The target is a pyridoxamine 5'-phosphate oxidase N-terminal domain-containing protein from Streptomyces.

Target sequence: MNEPGPAVLLRLAEEKNVWLCTVRPDGSAHVTPVWFVYQSSRWWIGSDHSSVKVRNIGKEPRVSLALEDGRFPVVAEGDALLVRDGFPHGVVTAFEQKYGWDVSAPTGPGSKRVLLEVHVRRWLLAGTAQ

Starting nanobody binder, numbered sequentially along the chain: EVQLVESGGGLVQPGGSLRLSCAASGYDFSDLIMGWYRQAPGKGREFVAAISFSGITLYADSVKGRFTISRDNSKNTVYLQMNSLRAEDTAVYYCAAARLTTTTFQYWGQGTQVTVSS

All structures and binding changes here come from computer predictions, not measurements.

## Step 1: Positions 54 and 56

Problem: In the binder's CDR2 loop, Ser54 hydrogen-bonds to the target's Glu14, and Ile56 rests against Ala13 and Glu14. What happens to predicted affinity on mutating serine 54 to threonine and isoleucine 56 to tyrosine?

Solution: Predicted affinity falls, and the starting design remains the current lead. No reliable binding position emerges. Both replacements add bulk near the target's Glu14, so crowding is possible.

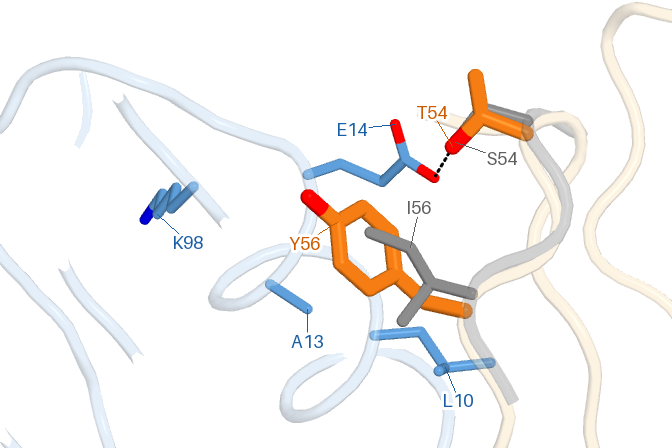
Serine 54 to threonine and isoleucine 56 to tyrosine, with old side chains gray, new ones orange, and target Leu10, Ala13, Glu14 and Lys98 blue. Here and below, any dashes link polar atoms that lie close in one sampled model; the text goes by what most predictions agree on, which may be fewer bonds.

## Step 2: Positions 33 and 101

Problem: Ile33 in CDR1 touches the target's Leu10, while Thr101 in CDR3 touches Phe72 and makes a backbone hydrogen bond to Arg11. Does mutating isoleucine 33 to valine and threonine 101 to glycine gain or lose predicted affinity?

Solution: It gains a great deal in the prediction and becomes the current lead. Val33 only grazes Leu10, Gly101 keeps the Arg11 bond, and the binder's Phe105 gains contact with the target's Pro6. Smaller residues may let the binder settle better, though neither mutation can be credited alone.

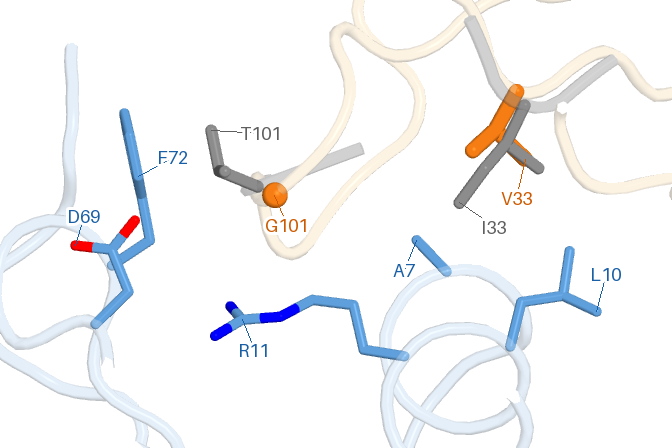
Isoleucine 33 to valine and threonine 101 to glycine, near target Leu10, Arg11 and Phe72.

## Step 3: Positions 103 and 105

Problem: In CDR3, Thr103 contacts the target's Val8 and Phe72, and Phe105 covers Pro6 and Ala7. Does mutating threonine 103 to tyrosine and phenylalanine 105 to leucine reduce predicted affinity?

Solution: Yes, it reduces predicted affinity sharply. Tyr103 touches the target's Val8, Pro73 and Leu125 and hydrogen-bonds to the backbone of Phe72, Pro73 and Leu125. However, Leu105 makes no lasting contact, Gly101 loses its Arg11 bond, and the binder's Thr102 leaves Phe72. The new contacts apparently cannot repay these losses.

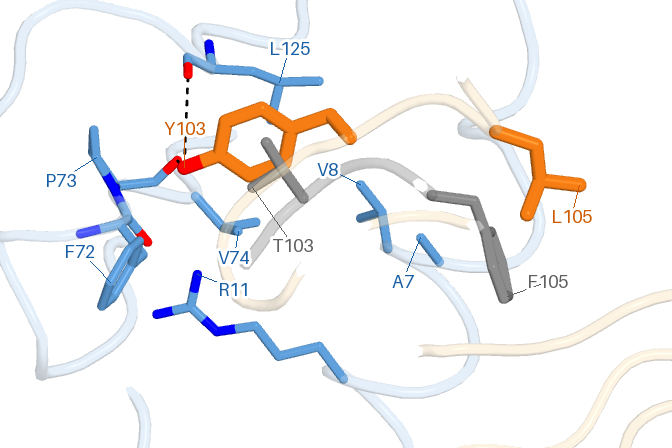
Threonine 103 to tyrosine and phenylalanine 105 to leucine, near target Ala7, Val8, Phe72, Pro73 and Leu125.

## Step 4: Positions 52 and 58

Problem: In CDR2, Ser52 hydrogen-bonds to the target's Glu14, and Leu58 sits against Pro6 and Leu9. Is a variant mutating serine 52 to threonine and leucine 58 to alanine predicted to outperform the current lead?

Solution: No, it is predicted to underperform badly, with no dependable placement on the target. Alanine may be too short to cover the hydrophobic patch, or threonine's methyl group may disturb the Glu14 bond.

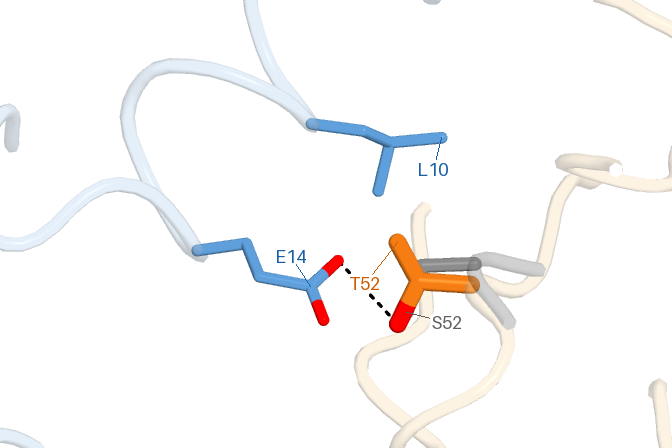
Serine 52 to threonine, near target Leu10 and Glu14.

## Step 5: Position 56

Problem: The binder's Ile56 now lies against the target's Leu10, Ala13 and Glu14. Is mutating only isoleucine 56 to tyrosine predicted to strengthen binding?

Solution: No, predicted binding is weaker. Tyr56 keeps Ala13 and Glu14 but loses Leu10, and the binder's Phe53 comes away from Glu14. A branched aliphatic side chain seems to fit this helical surface better than a long, flat ring.

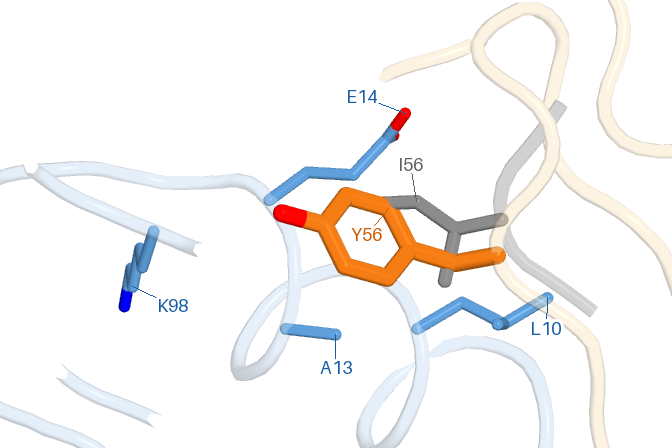
Isoleucine 56 to tyrosine, near target Leu10, Ala13 and Glu14.

## Step 6: Position 100

Problem: Leu100 in CDR3 has no consistent contact with the target. Is predicted binding better after mutating leucine 100 to arginine?

Solution: Yes, it is predicted to be better, and this becomes the current lead. Arg100 also makes no lasting contact, and the binder's Phe105 loses the target's Pro6, so the contacts do not explain the gain.

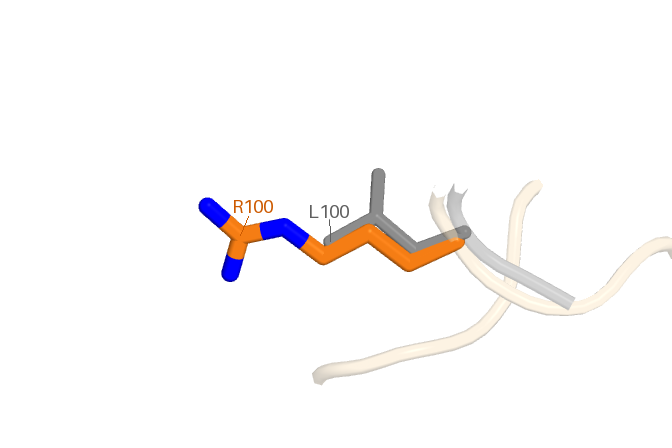
Leucine 100 to arginine, with no target residue close enough to draw.

## Step 7: Positions 54 and 58

Problem: The binder's Ser54 hydrogen-bonds to the target's Glu14, and Leu58 covers Pro6 and Leu9. How does predicted affinity respond to mutating serine 54 to leucine and leucine 58 to tyrosine?

Solution: Predicted affinity falls steeply. Leu54 touches Glu14 but cannot hydrogen-bond to it, and Tyr58 trades Pro6 for Leu10. Either loss could be responsible.

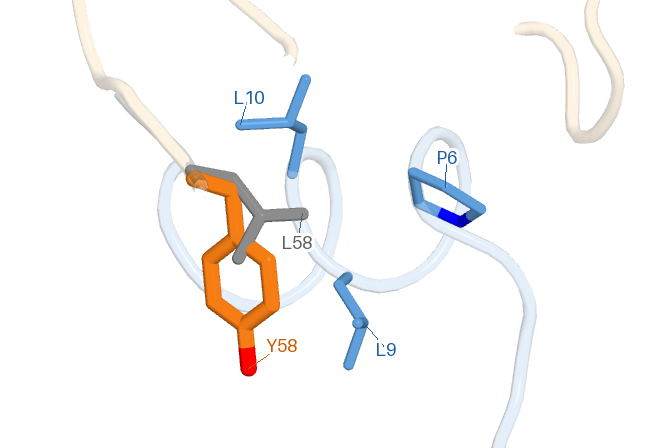
Leucine 58 to tyrosine, near target Pro6, Leu9 and Leu10.

## Step 8: Positions 52 and 101

Problem: The binder's Ser52 touches the target's Leu10 and hydrogen-bonds to Glu14, while Gly101 bonds to Arg11. Is predicted affinity gained or lost by mutating serine 52 to arginine and glycine 101 to aspartate?

Solution: The variant loses predicted affinity. Arg52 forms a salt bridge with Glu14. Asp101 keeps the backbone bond and touches the target's Phe72, but sits near its negatively charged Asp69. The binder's Phe53 and Thr103 lose Glu14 and Phe72, respectively. Repulsion and disturbed packing may outweigh the salt bridge.

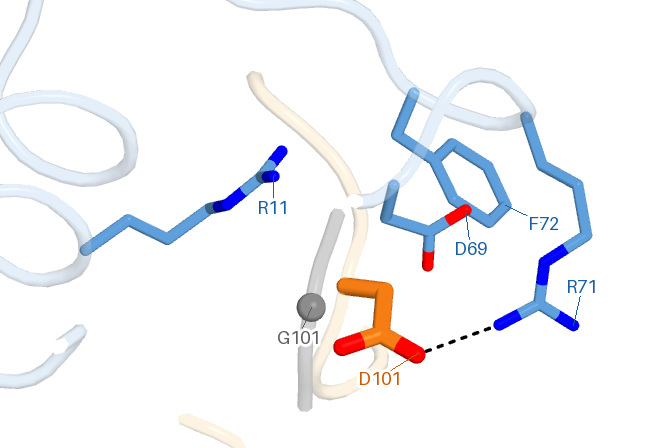
Glycine 101 to aspartate, near target Arg11, Asp69 and Phe72.

## Step 9: Positions 101 and 103

Problem: The binder's Gly101 bonds to the target's Arg11, and Thr103 touches Val8 and Phe72. Does mutating glycine 101 to tyrosine and threonine 103 to valine lower predicted affinity?

Solution: Yes, the prediction drops. Tyr101 keeps the bond and reaches the target's Glu15, while Val103 retains only Val8. The ring or the missing hydroxyl may shift the loop unfavorably.

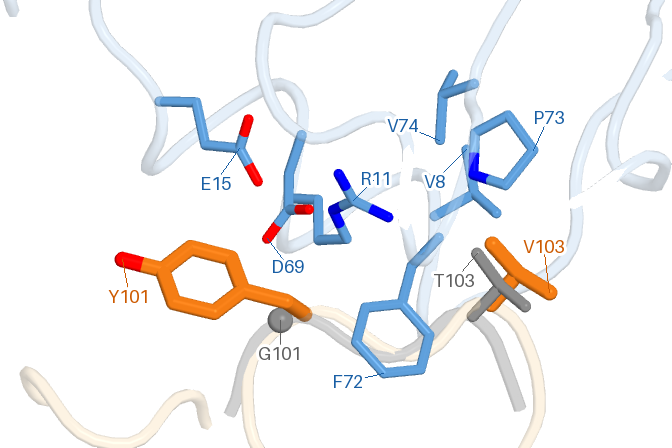
Glycine 101 to tyrosine and threonine 103 to valine, near target Val8, Arg11, Glu15 and Phe72.

## Step 10: Position 58

Problem: The binder's Leu58 nestles against the target's Pro6 and Leu9. Would mutating leucine 58 to phenylalanine be expected to outperform the current lead?

Solution: No, it is predicted to bind far more weakly. Like tyrosine, Phe58 contacts Leu9 and Leu10 but abandons Pro6. This lone mutation suggests that the patch needs leucine's shape as well as its hydrophobicity.

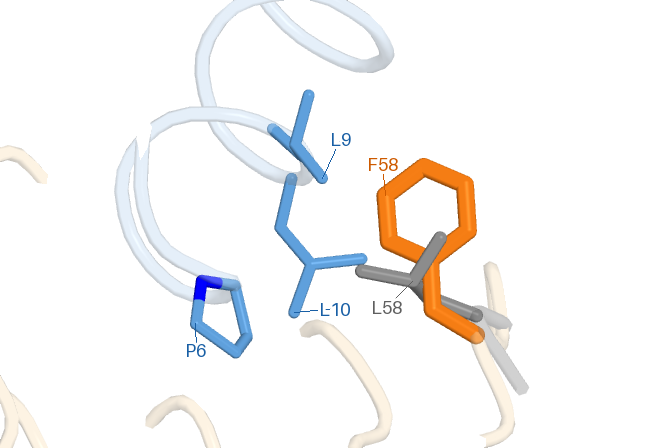
Leucine 58 to phenylalanine, near target Pro6, Leu9 and Leu10.

## Step 11: Positions 52 and 53

Problem: The binder's Ser52 touches the target's Leu10 and hydrogen-bonds to Glu14, which Phe53 also leans on. Is stronger binding predicted after mutating serine 52 to leucine and phenylalanine 53 to tyrosine?

Solution: No, much weaker binding is predicted. Leu52 contacts both target residues without a hydrogen bond, and Tyr53 merely brushes Glu14. Depriving that carboxylate of a polar partner is a likely cost.

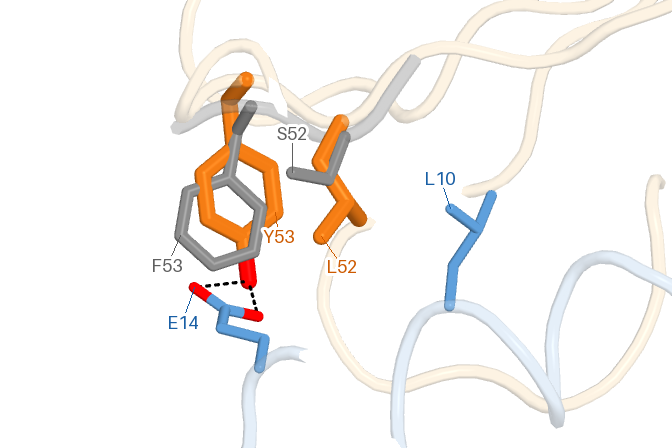
Serine 52 to leucine and phenylalanine 53 to tyrosine, near target Leu10 and Glu14.

## Step 12: Positions 53 and 101

Problem: The binder's Phe53 rests on the target's Glu14, and Gly101 bonds to Arg11. Does predicted binding improve on mutating phenylalanine 53 to threonine and glycine 101 to tyrosine?

Solution: No, it is predicted to be worse. Thr53 hardly reaches Glu14. Tyr101 keeps the backbone bond and contacts the target's Phe72, which the binder's Thr103 loses. Reduced packing at either site could contribute.

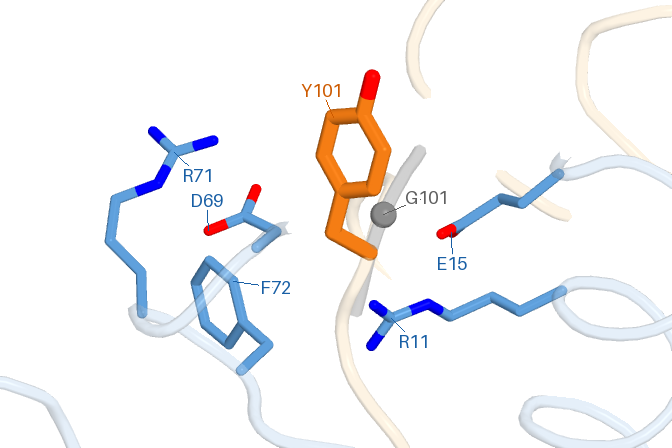
Glycine 101 to tyrosine, near target Arg11, Glu15 and Phe72.

## Step 13: Positions 54 and 101

Problem: The binder's Ser54 and Gly101 hydrogen-bond to the target's Glu14 and Arg11, respectively. What happens to predicted affinity on mutating serine 54 to glycine and glycine 101 to alanine?

Solution: Predicted affinity falls. Gly54 bonds to Glu14 through its backbone, and Ala101 keeps the Arg11 bond. The contacts offer little explanation, though the backbone may be a poor substitute for serine's hydroxyl.

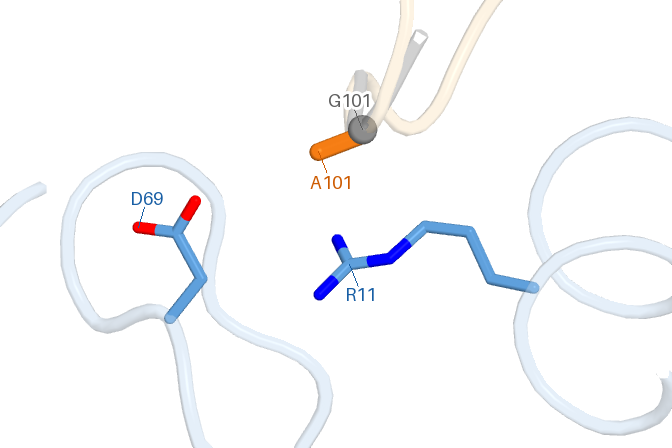
Glycine 101 to alanine, near target Arg11 and Asp69.

## Step 14: Positions 54 and 105

Problem: The binder's Ser54 bonds to the target's Glu14, and Phe105 lies on Ala7. Does mutating serine 54 to tyrosine and phenylalanine 105 to arginine gain or lose predicted affinity?

Solution: It loses heavily in the prediction, which finds no convincing bound arrangement. Tyrosine may be too large beside Glu14, and charged arginine may suit nonpolar Ala7 poorly.

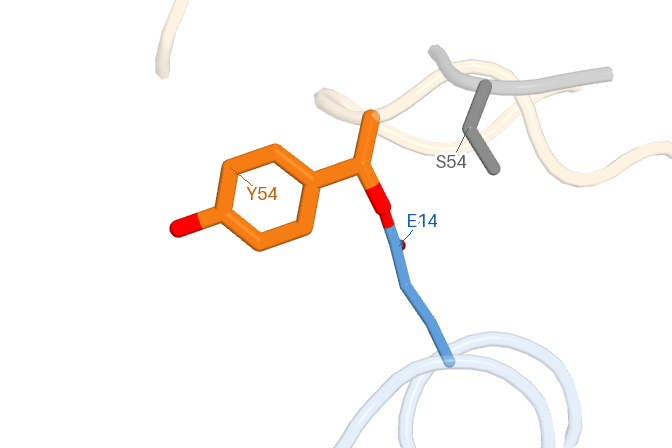
Serine 54 to tyrosine, near target Glu14.

## Step 15: Positions 52 and 102

Problem: The binder's Ser52 touches the target's Leu10 and bonds to Glu14, while Thr102 in CDR3 contacts Phe72. Does mutating serine 52 to asparagine and threonine 102 to glutamate reduce predicted affinity?

Solution: No, it raises predicted affinity, and both mutations enter the current lead. Asn52 gives up Leu10 but keeps the Glu14 bond. Glu102 still touches Phe72, though the binder's Thr103 no longer does. Asparagine's amide may suit the carboxylate well, but either mutation could drive the gain.

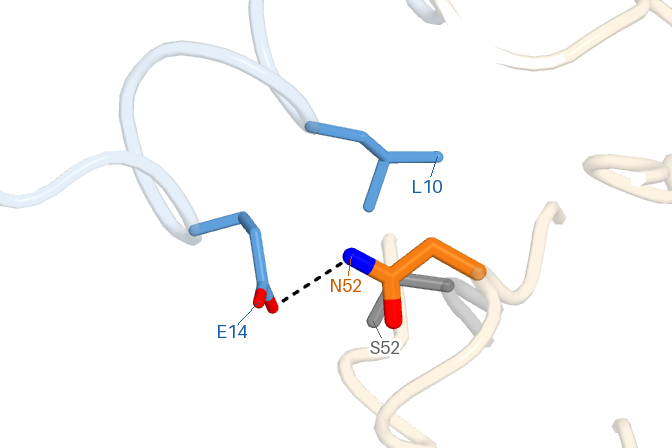
Serine 52 to asparagine, near target Leu10 and Glu14.

## Step 16: Position 50

Problem: Ala50 in CDR2 only skims the target's Leu10. Is mutating alanine 50 to serine predicted to beat the current lead?

Solution: No, it is predicted to fall far behind, and its position on the target becomes uncertain. A hydroxyl may be unwelcome beside hydrophobic Leu10, although so light a contact hardly explains so large a loss.

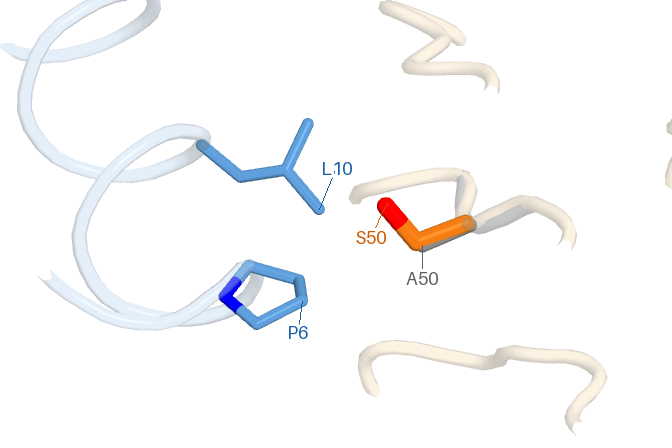
Alanine 50 to serine, laid onto the earlier design's pose, near target Pro6 and Leu10.

## Step 17: Positions 28 and 101

Problem: Asp28 in CDR1 makes no lasting target contact, and Gly101 bonds to the target's Arg11. Is mutating aspartate 28 to threonine and glycine 101 to arginine predicted to tighten binding?

Solution: No, predicted binding is comparable, and the current lead stays. Thr28 remains uninvolved. Arg101 keeps the backbone bond, touches the target's Arg11 and Phe72, and forms a salt bridge with Asp69. It also approaches the target's positive Arg71, and the binder's Glu102 loses Phe72, so gains and costs may cancel.

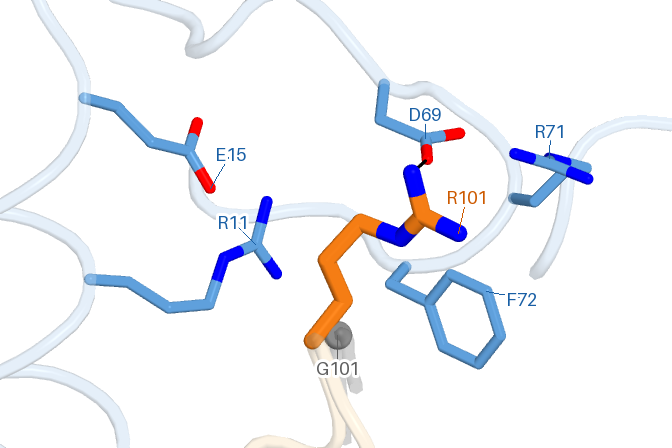
Glycine 101 to arginine, near target Arg11, Asp69, Arg71 and Phe72.

## Step 18: Positions 57 and 104

Problem: Thr57 in CDR2 grazes the target's Leu10, and Thr104 in CDR3 grazes Ala7. Is better binding predicted on mutating threonine 57 to tyrosine and threonine 104 to glutamate?

Solution: No, the prediction is about the same, and neither mutation is kept. Both contacts stay marginal, which probably explains the tolerance.

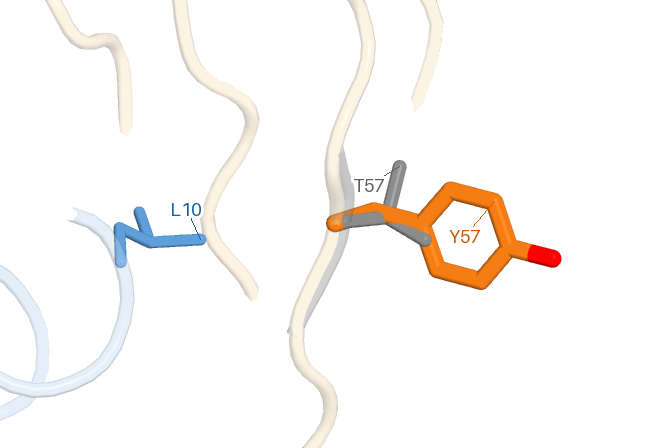
Threonine 57 to tyrosine, near target Leu10.

## What the predictions favor

The best design comes from step 15 and is predicted to bind far better than the start, with a confidently modelled interface. It carries isoleucine 33 to valine, serine 52 to asparagine, leucine 100 to arginine, threonine 101 to glycine and threonine 102 to glutamate.

Final sequence: EVQLVESGGGLVQPGGSLRLSCAASGYDFSDLVMGWYRQAPGKGREFVAAINFSGITLYADSVKGRFTISRDNSKNTVYLQMNSLRAEDTAVYYCAAARRGETTFQYWGQGTQVTVSS

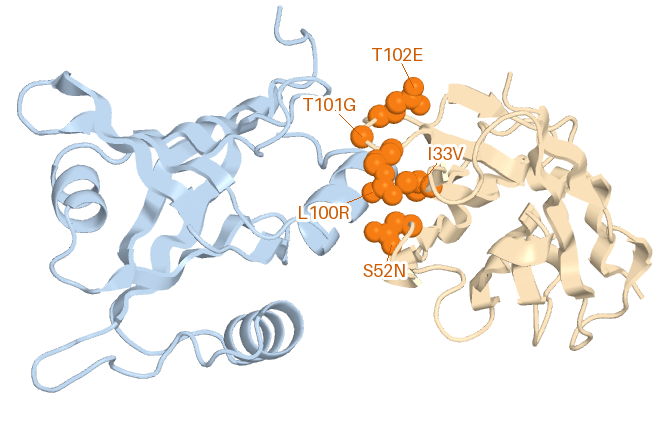
The final complex, with the target pale blue, the binder pale orange and the mutated side chains as orange spheres.

The predictions favor a binder that covers the target's helix from Pro6 to Glu14. Its nonpolar surface takes hydrophobic binder residues: framework Phe47 on Pro6, Leu58 on Pro6 and Leu9, Ile56 on Leu10 and Ala13, and Phe105 on Ala7. The target's Glu14 is best served by compact hydrogen-bond donors, here Asn52 and Ser54.

In CDR3, position 101 bonds to the target's Arg11 through its backbone, with glycine favored and arginine apparently tolerated. The binder's Glu102 meets Phe72 and Thr103 meets Val8, while Arg100 helps without a steady contact.

The clearest things to avoid in the binder are tyrosine at 56, phenylalanine at 58 and serine at 50. Paired mutations also caution against leucine at 52, replacing Ser54 or Phe105, and placing a negative charge near the target's Asp69. An added salt bridge or hydrogen bond does not by itself ensure better predicted binding, particularly when existing contacts are lost.